# Shaping a minibinder against a DUF4180 protein

The target, a DUF4180 domain-containing protein from the Terrabacteria group: MTTTLETIHDVPVLMCAAEGGRIARESDALDLIGDAGYQGAGWVVVPVERFDEAFFELRTRVAGDIVQKFVQYGVRLAVIGDISRHTEASSSLRDFVRECNRGRQTWFLTDLDELRDRLRG

The starting binder, 79 residues long: SEDRAIREMLRELRKINPEAARIAERLVKLDKHAGMIVLGMWRGFLRHVESGEESPEEEMQRFFRALLRLAKRARKENR

A model of the two together, with the target as the first chain:
């Protein structure tokens, strides 16, 4: 299975495996949103390995389009992994990630321990 | 194609749970995005039934509840 339902601090979370198909467009987001809805999860957690380079290039609009679908359907997204090579190369991405992380809708976090810490509060 | 996948889903769902099928059909007609969400839910259902972790009846109840939640959200948005 490519997704697993987990509970973190009483929050149901749909965990995506690092291995699997690319998450590159709106239809990929809608599939995950549907799976989360089926399982009763309010969060979808995606390892950075599931995205290609275009996601981290804001000019492509891939990230914006995907995030917008999660917002539209009330499912929160956490992207887990080291994205420093992307944020070091792009101040606009760095700003985008910072703004996302200040909210409660979309998070870009280094690892699962950080996710667990955030979901506690 | 997504259209073919949705038609196949509805065909199978009608065999299993006609009430769920009627709700799914309404959501598919509502707009393309609602239809794609239902398809994602259906694919999740199929993966879980195939795994054998829970009975097909329990998985169908989970699917039905998810359909009802989506339908409630869609009705609220149409106000």
């Amino acid at each position: 299975m490519t997704t697993t339902l987990e509970t973190i601090h009483d929050v149901p979370v749909l965990m995506c495996a690092a291995e699997g198909g690319r998450i590159a467009r709106e239809s990929d987001a809608l599939d995950l949103i549907g799976d989360a809805g089926y399982q009763g999860a309010g969060w979808v957690v995606v390892p950075v390995e599931r995205f290609d380079e275009a996601f981290f290039e804001l000019r492509t609009r891939v990230a914006g389009d995907i995030v917008q679908k999660f917002v539209q359907y009330g499912v929160r997204l956490a992207v887990i992994g080291d994205i420093s090579r992307h944020t070091e190369a792009s101040s606009s991405l760095r700003d985008f990630v910072r703004e996302c992380n200040r909210g409660r809708q979309t998070w870009f976090l280094t690892d699962l321990d950080e996710l667990r810490d955030r979901l506690r509060g | 194609s997504e259209d073919r996948a949705i038609r196949e889903m509805l065909r199978e769902l009608r065999k299993i749970n006609p009430e769920a099928a009627r709700i799914a059909e309404r959501l598919v007609k509502l707009d393309k995005h609602a239809g794609m969400i239902v398809l994602g839910m259906w694919r999740g259902f199929l993966r879980h039934v195939e795994s054998g972790e829970e009975s097909p009846e329990e998985e169908m109840q989970r699917f039905f509840r998810a359909l009802l939640r989506l339908a409630k959200r869609a009705r609220k948005e149409n106000r």

The target's site is mostly helical, spanning Glu26 to Gln39 along with Lys69, Gln72 and Tyr73; Met1 and Thr3 lie at its edge. The binder meets it mainly with helices 3 and 4. Structures and binding effects here all come from a prediction model, and none is measured.

Each step mutates the running best and is compared with it. Residues belong to the binder unless marked as the target's.

## Helix 3 and its neighbours

Step 1. What does Ile37→Val do in helix 3, where isoleucine packs against target Leu30, Ile33 and Tyr73?

Result: It is predicted to improve binding greatly and becomes the running best. Valine keeps all three partners, Ala34 gains a backbone hydrogen bond to target Tyr73, and Met36 reaches target Ser27, though His48 loses a hydrogen bond. The shorter side chain may let the helix settle closer.

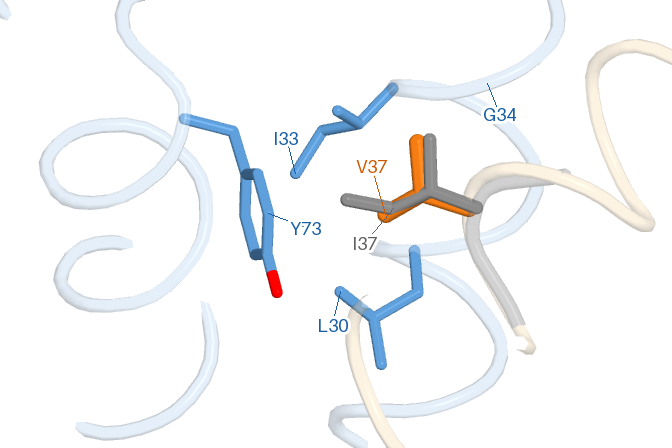
Ile37→Val beside target Leu30, Ile33 and Tyr73, with the old side chain gray, the new one orange and target residues blue. These views use one predicted model apiece and draw its polar contacts as dashes; the text counts only contacts that most of the models share.

Step 2. What follows from Gly40→Arg, Arg43→Gln, Phe45→Tyr and Arg62→Gln? Gly40 grazes target Asp31, Gly34 and Asp35, Arg43 forms a salt bridge with target Asp31, and the other two rest against target Tyr38.

Result: The variant is far less likely to bind, by the model, which cannot place it confidently. Crowding at position 40 or a lost salt bridge could be responsible.

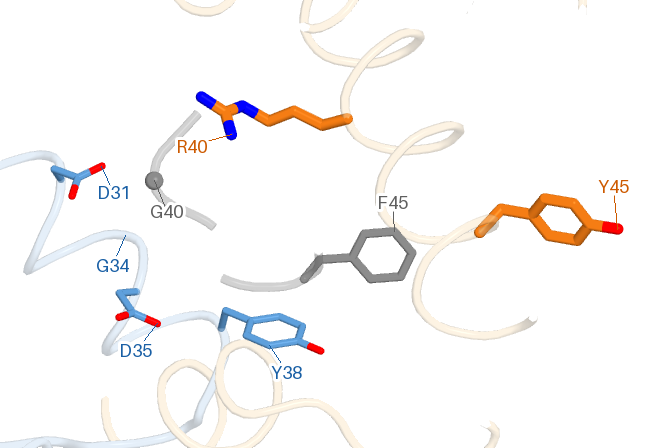
Gly40→Arg and Phe45→Tyr, overlaid on the earlier pose near target Asp31, Gly34, Asp35 and Tyr38.

Step 3. How do Phe63→Leu and Arg73→Ala fare in helix 4? Phe63 contacts target Tyr38, while Arg73 lies against target Tyr73 and hydrogen-bonds to its backbone.

Result: The pair is predicted to impair binding severely, and no reliable complex emerges. Both mutations shrink side chains, perhaps leaving the two tyrosines poorly covered.

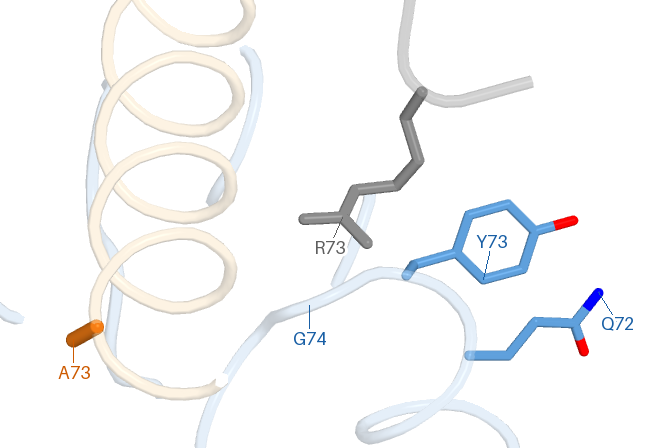
Arg73→Ala, overlaid on the earlier pose near target Gln72 and Tyr73.

Step 4. What about Glu2→Lys, Ala34→Trp, Arg47→Gln and Glu59→Phe? Glu2, in helix 1, brushes target Ser27. Ala34's backbone bonds to target Tyr73, Arg47 pairs with target Asp35, and Glu59 hydrogen-bonds to target Tyr38.

Result: Binding becomes much less likely, by the model, and the placement is uncertain. Added bulk and the lost charge pair are both plausible causes.

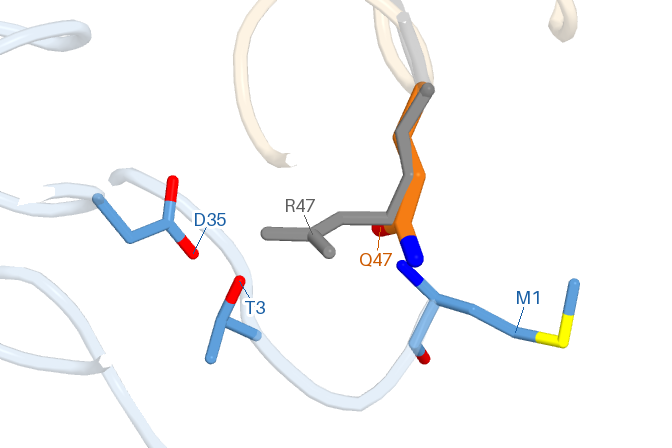
Arg47→Gln, overlaid on the earlier pose near target Met1, Thr3 and Asp35.

## Around target Tyr38 and Leu30

Step 5. What happens with Glu59→Ala alone, which removes that helix 4 side chain's hydrogen bond to target Tyr38?

Result: The model predicts improved binding, and the mutation is kept. Alanine hardly contacts the tyrosine, but Glu54, in a loop, takes over the hydrogen bond. Arg73 loses its bond to the target backbone. A smaller, uncharged residue may give the ring more room.

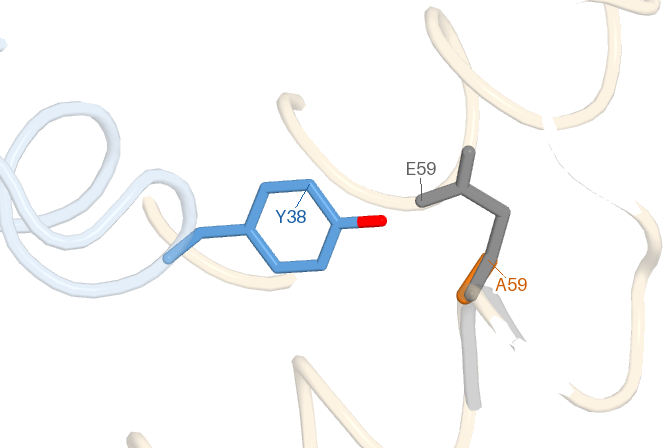
Glu59→Ala beside target Tyr38.

Step 6. What do Met36→Leu and Glu77→Leu bring? Met36 sits against target Leu30, and Glu77, near the end of helix 4, just reaches target Gln72.

Result: This design is more likely to bind, by the model, and both mutations carry forward. Leu36 contacts target Ser27 and Leu30, while Leu77 covers target Gln72 and Tyr73. Extra nonpolar packing probably helps, though neither mutation is tested alone.

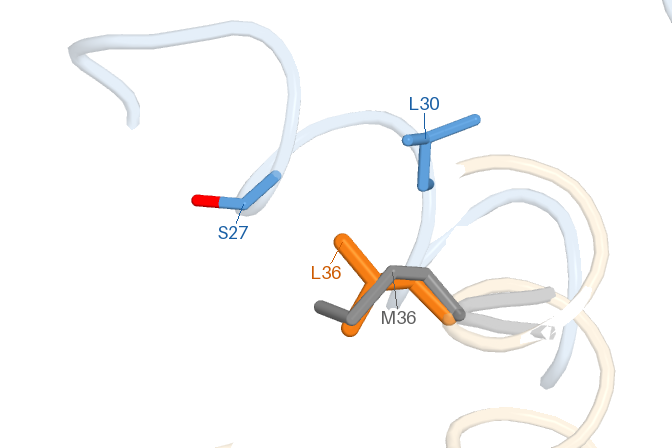
Met36→Leu beside target Ser27 and Leu30.

Step 7. Does His33→Asp matter in helix 3, where histidine touches target Leu30 and Lys69 and hydrogen-bonds to the lysine?

Result: Predicted binding is about the same, so His33 stays. Aspartate still touches the leucine and forms a salt bridge with the lysine, apparently an even trade.

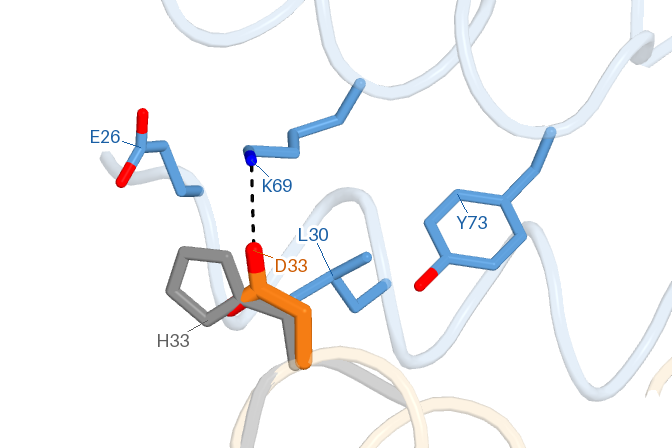
His33→Asp near target Glu26, Leu30, Lys69 and Tyr73.

## Along target Asp31, Asp35 and the tyrosines

Step 8. What comes of Arg43→Lys, Gly44→Ala, His48→Phe and Arg73→Ile? Arg43 pairs with target Asp31, Gly44 skims target Asp35 and Tyr38, and His48 contacts target Tyr38 and Gln39. Arg73 touches target Tyr73 and bonds to target Gln72's backbone.

Result: The set is predicted to improve binding, and all four join the running best. Lys43 keeps the salt bridge, Ala44 packs against target Asp35 and Tyr38, Phe48 retains histidine's partners, and Ile73 stays on target Tyr73. Arg47, Ala59 and Arg62 gain hydrogen bonds, while Met41 leaves target Tyr38. A snugger fit seems likely, but no single mutation can be credited.

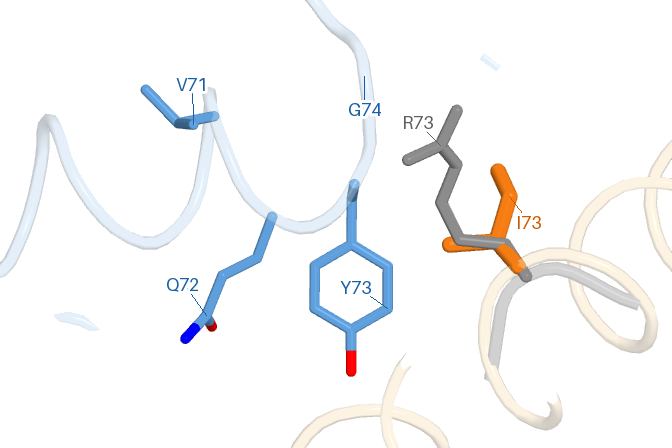
Arg73→Ile near target Val71, Gln72 and Tyr73.

Step 9. How does the binder respond to Glu2→Asp, Arg47→Glu, Glu53→Asp and Leu70→Val? Glu2 and the loop residue Glu53 lightly touch target Ser27 and Met1, respectively. Arg47 bonds to target Thr3 and Asp35, and Leu70 lies against target Tyr73.

Result: The model finds binding far less likely and offers no dependable arrangement. Charge reversal at position 47 is a natural suspect, since glutamate would repel target Asp35.

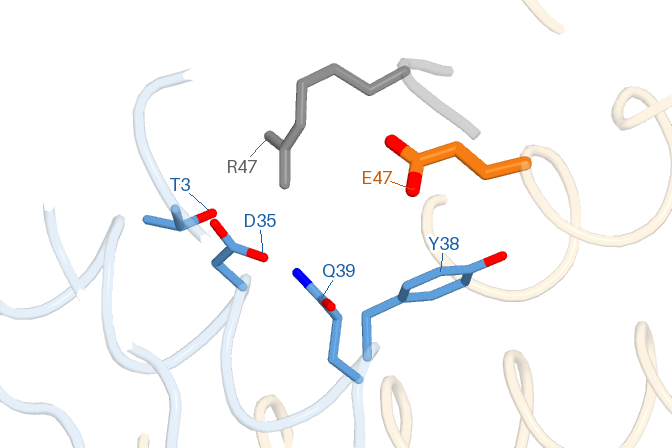
Arg47→Glu, overlaid on the earlier pose near target Thr3 and Asp35.

Step 10. What is the effect of His33→Tyr, Ala34→Gly, Val37→Glu and Glu54→Asp? His33, Ala34 and Glu54 hydrogen-bond to target Lys69, Tyr73 and Tyr38, respectively, and Val37 sits among target Leu30, Ile33 and Tyr73.

Result: These are predicted to impair binding heavily, leaving the complex ill-defined. Burying a charge at position 37 is probably costly, and glycine may loosen the helix.

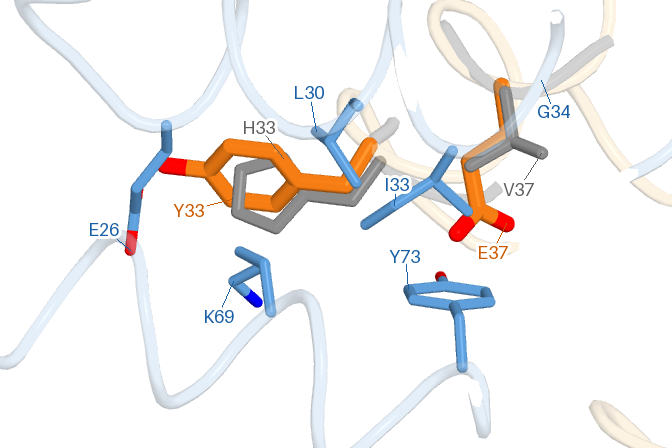
Val37→Glu and His33→Tyr, overlaid on the earlier pose near target Leu30, Ile33, Lys69 and Tyr73.

Step 11. Where do Phe48→Asp and Ala59→Gly lead? Phe48 covers target Tyr38 and Gln39, and Ala59's backbone bonds to that tyrosine.

Result: The variant is about as likely to bind, by the model, and is not adopted. Asp48 still contacts the tyrosine, Gly59 scarcely does, and Arg62 loses its hydrogen bonds to the target backbone. The contacts do not explain why these losses cost so little.

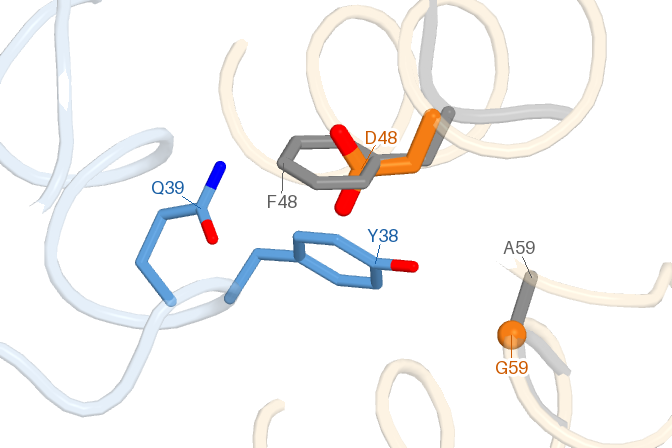
Phe48→Asp and Ala59→Gly beside target Tyr38 and Gln39.

Step 12. What about Lys43→Ser with Ala44→Tyr? Lys43 pairs with target Asp31, and Ala44 fits against target Asp35 and Tyr38.

Result: A large impairment of binding is predicted. Ser43 makes no lasting contact. Tyr44 keeps alanine's partners and hydrogen-bonds to target Asp35, but Arg47 loses both its bonds. The bulky ring may displace the arginine, so that with lysine gone neither salt bridge survives.

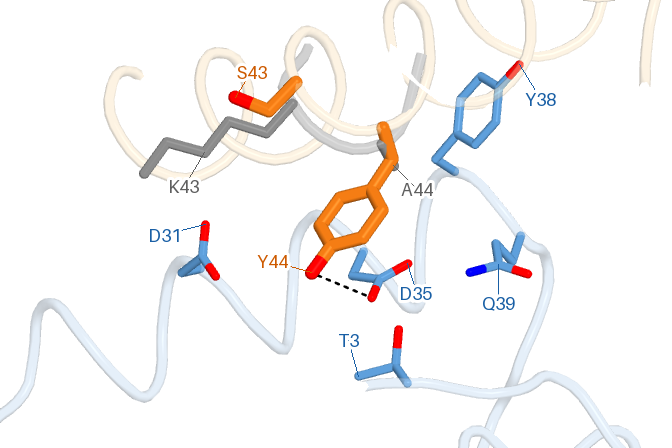
Ala44→Tyr and Lys43→Ser near target Asp31, Asp35 and Tyr38.

Step 13. How do Phe45→Asp, Arg47→Glu, Phe48→Tyr and Ile73→Asn play out? Both phenylalanines contact target Tyr38, Arg47 bonds to target Thr3 and Asp35, and Ile73 touches target Tyr73.

Result: By the model, this design is much less likely to bind and has no trustworthy placement. Like the other variants lacking Arg47, it carries several mutations, so lost nonpolar packing could matter as much as the charge.

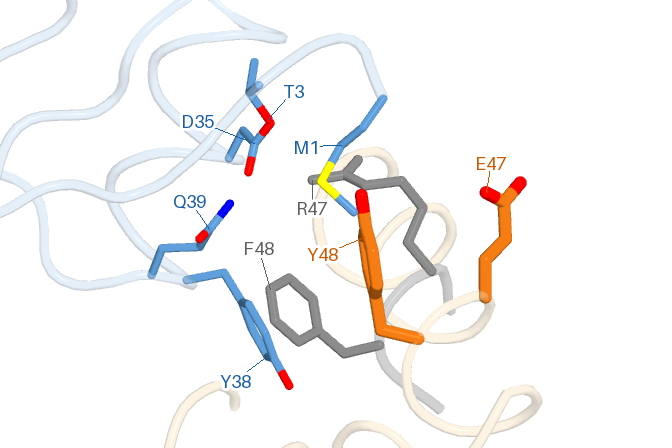
Phe48→Tyr and Arg47→Glu, overlaid on the earlier pose near target Thr3, Asp35, Tyr38 and Gln39.

## Facing target Gly34, Gly37 and Tyr38

Step 14. What does Gly40→Met do in the middle of helix 3, where glycine lightly touches target Asp31, Gly34 and Asp35?

Result: It is predicted to impair binding. Methionine packs against target Asp31, but Lys43 loses its salt bridge there, Ala44 leaves target Asp35, and Arg47 releases target Thr3. A long side chain seems to wedge the helices apart, which also fits the arginine in step 2.

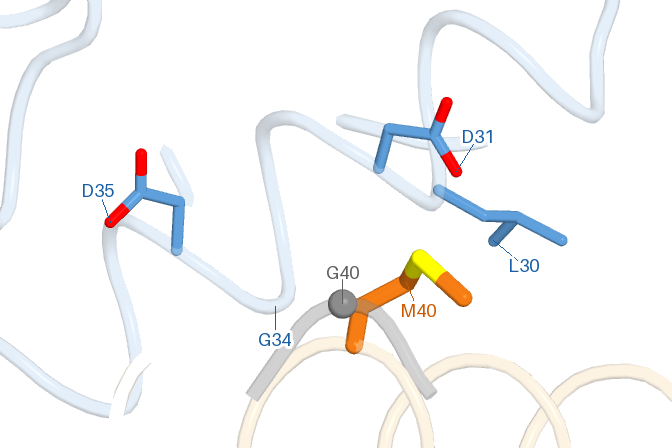
Gly40→Met near target Asp31, Gly34 and Asp35.

Step 15. And Met41→Arg, one position along, where methionine rests on target Gly34?

Result: This mutation alone makes binding far less likely, by the model, which settles on no convincing complex. Glycine exposes a flat patch of helix that probably suits a nonpolar cover and leaves a buried charge without a partner.

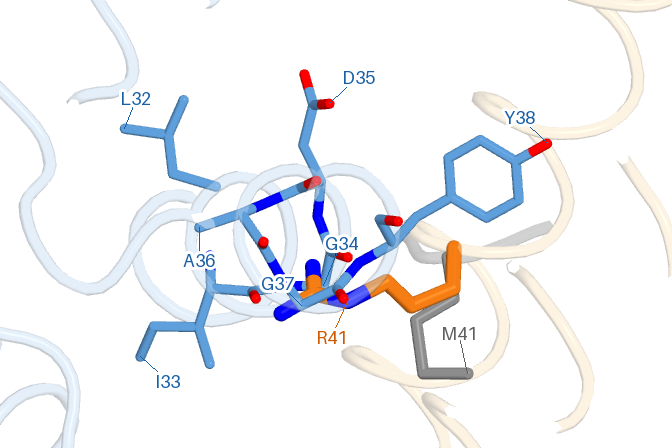
Met41→Arg, overlaid on the earlier pose near target Ile33, Gly34, Gly37 and Tyr38.

Step 16. How does Ala59→Val compare, given that alanine's backbone bonds to target Tyr38?

Result: Predicted binding hardly changes, and Ala59 remains. Valine keeps the backbone bond and Met41 regains contact with the tyrosine, while Glu54 and Arg62 lose hydrogen bonds. The position appears to accept various small, uncharged residues.

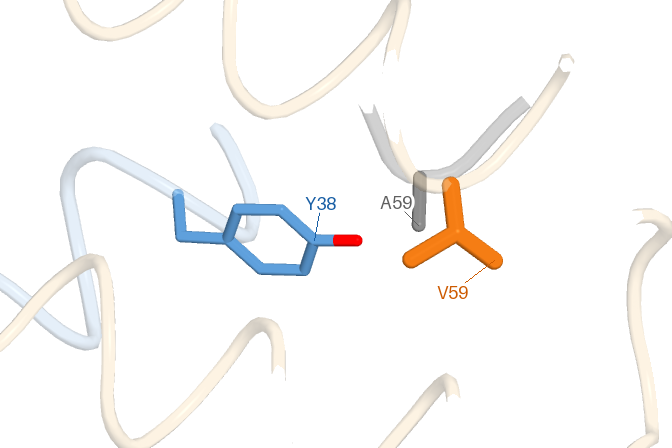
Ala59→Val beside target Tyr38.

Step 17. What follows from Phe45→Leu and Arg69→His? Phe45 contacts target Tyr38, and Arg69, in helix 4, hydrogen-bonds to target Gly37's backbone.

Result: The model rates binding about equally likely, so the running best stands. Leu45 still packs against the tyrosine, while His69 has no stable partner. Neither the aromatic ring nor that hydrogen bond seems essential.

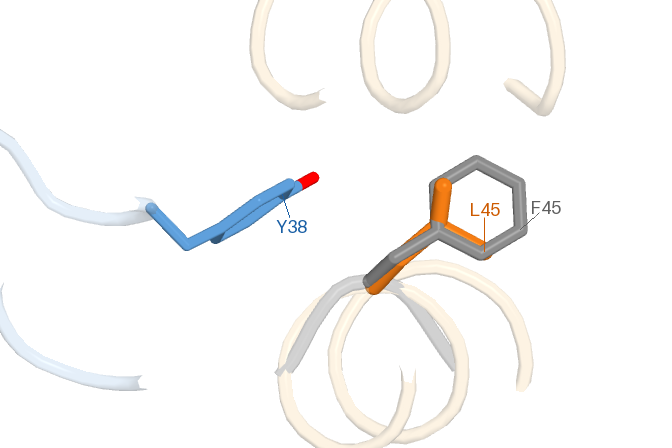
Phe45→Leu beside target Tyr38.

## What this target wants

The best design overall comes from step 8: SEDRAIREMLRELRKINPEAARIAERLVKLDKHAGLVVLGMWKAFLRFVESGEESPEEAMQRFFRALLRLAKIARKLNR

It carries Met36→Leu, Ile37→Val, Arg43→Lys, Gly44→Ala, His48→Phe, Glu59→Ala, Arg73→Ile and Glu77→Leu. By the model, it is far more likely to bind than the starting design, and its interface is confidently predicted.

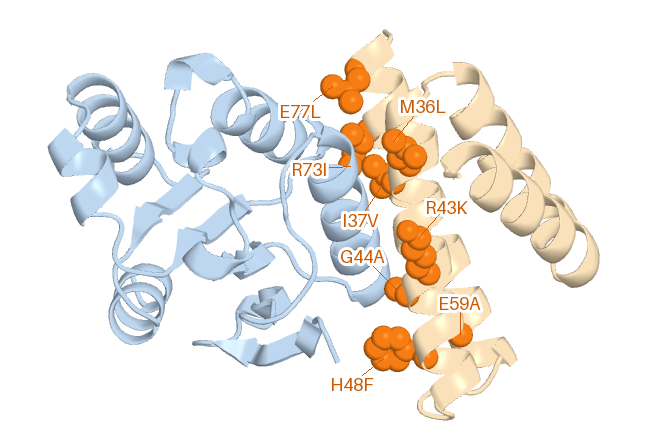
The final complex, with the target pale blue, the binder pale orange and side chains that differ from the start as orange spheres.

The predictions favor nonpolar cover for the patch around target Leu30, Ile33 and Tyr73. Valine at binder position 37 has the clearest support, with Leu36, Leu70, Ile73 and Leu77 around it. Against target Gly34, they favor glycine at 40 and a nonpolar side chain such as methionine at 41.

They also favor positive residues at 43 and 47, facing target Asp31 and Asp35, with a small residue at 44, although this evidence comes from combined mutations. Around target Tyr38, they favor nonpolar packing from 45 and 63 and a small, uncharged residue at 59. Positions 33, 48 and 69 look more forgiving.

The predictions argue against bulk at 40 or 44, charge at 37 or 41, and losing the positive partners of the target's aspartates.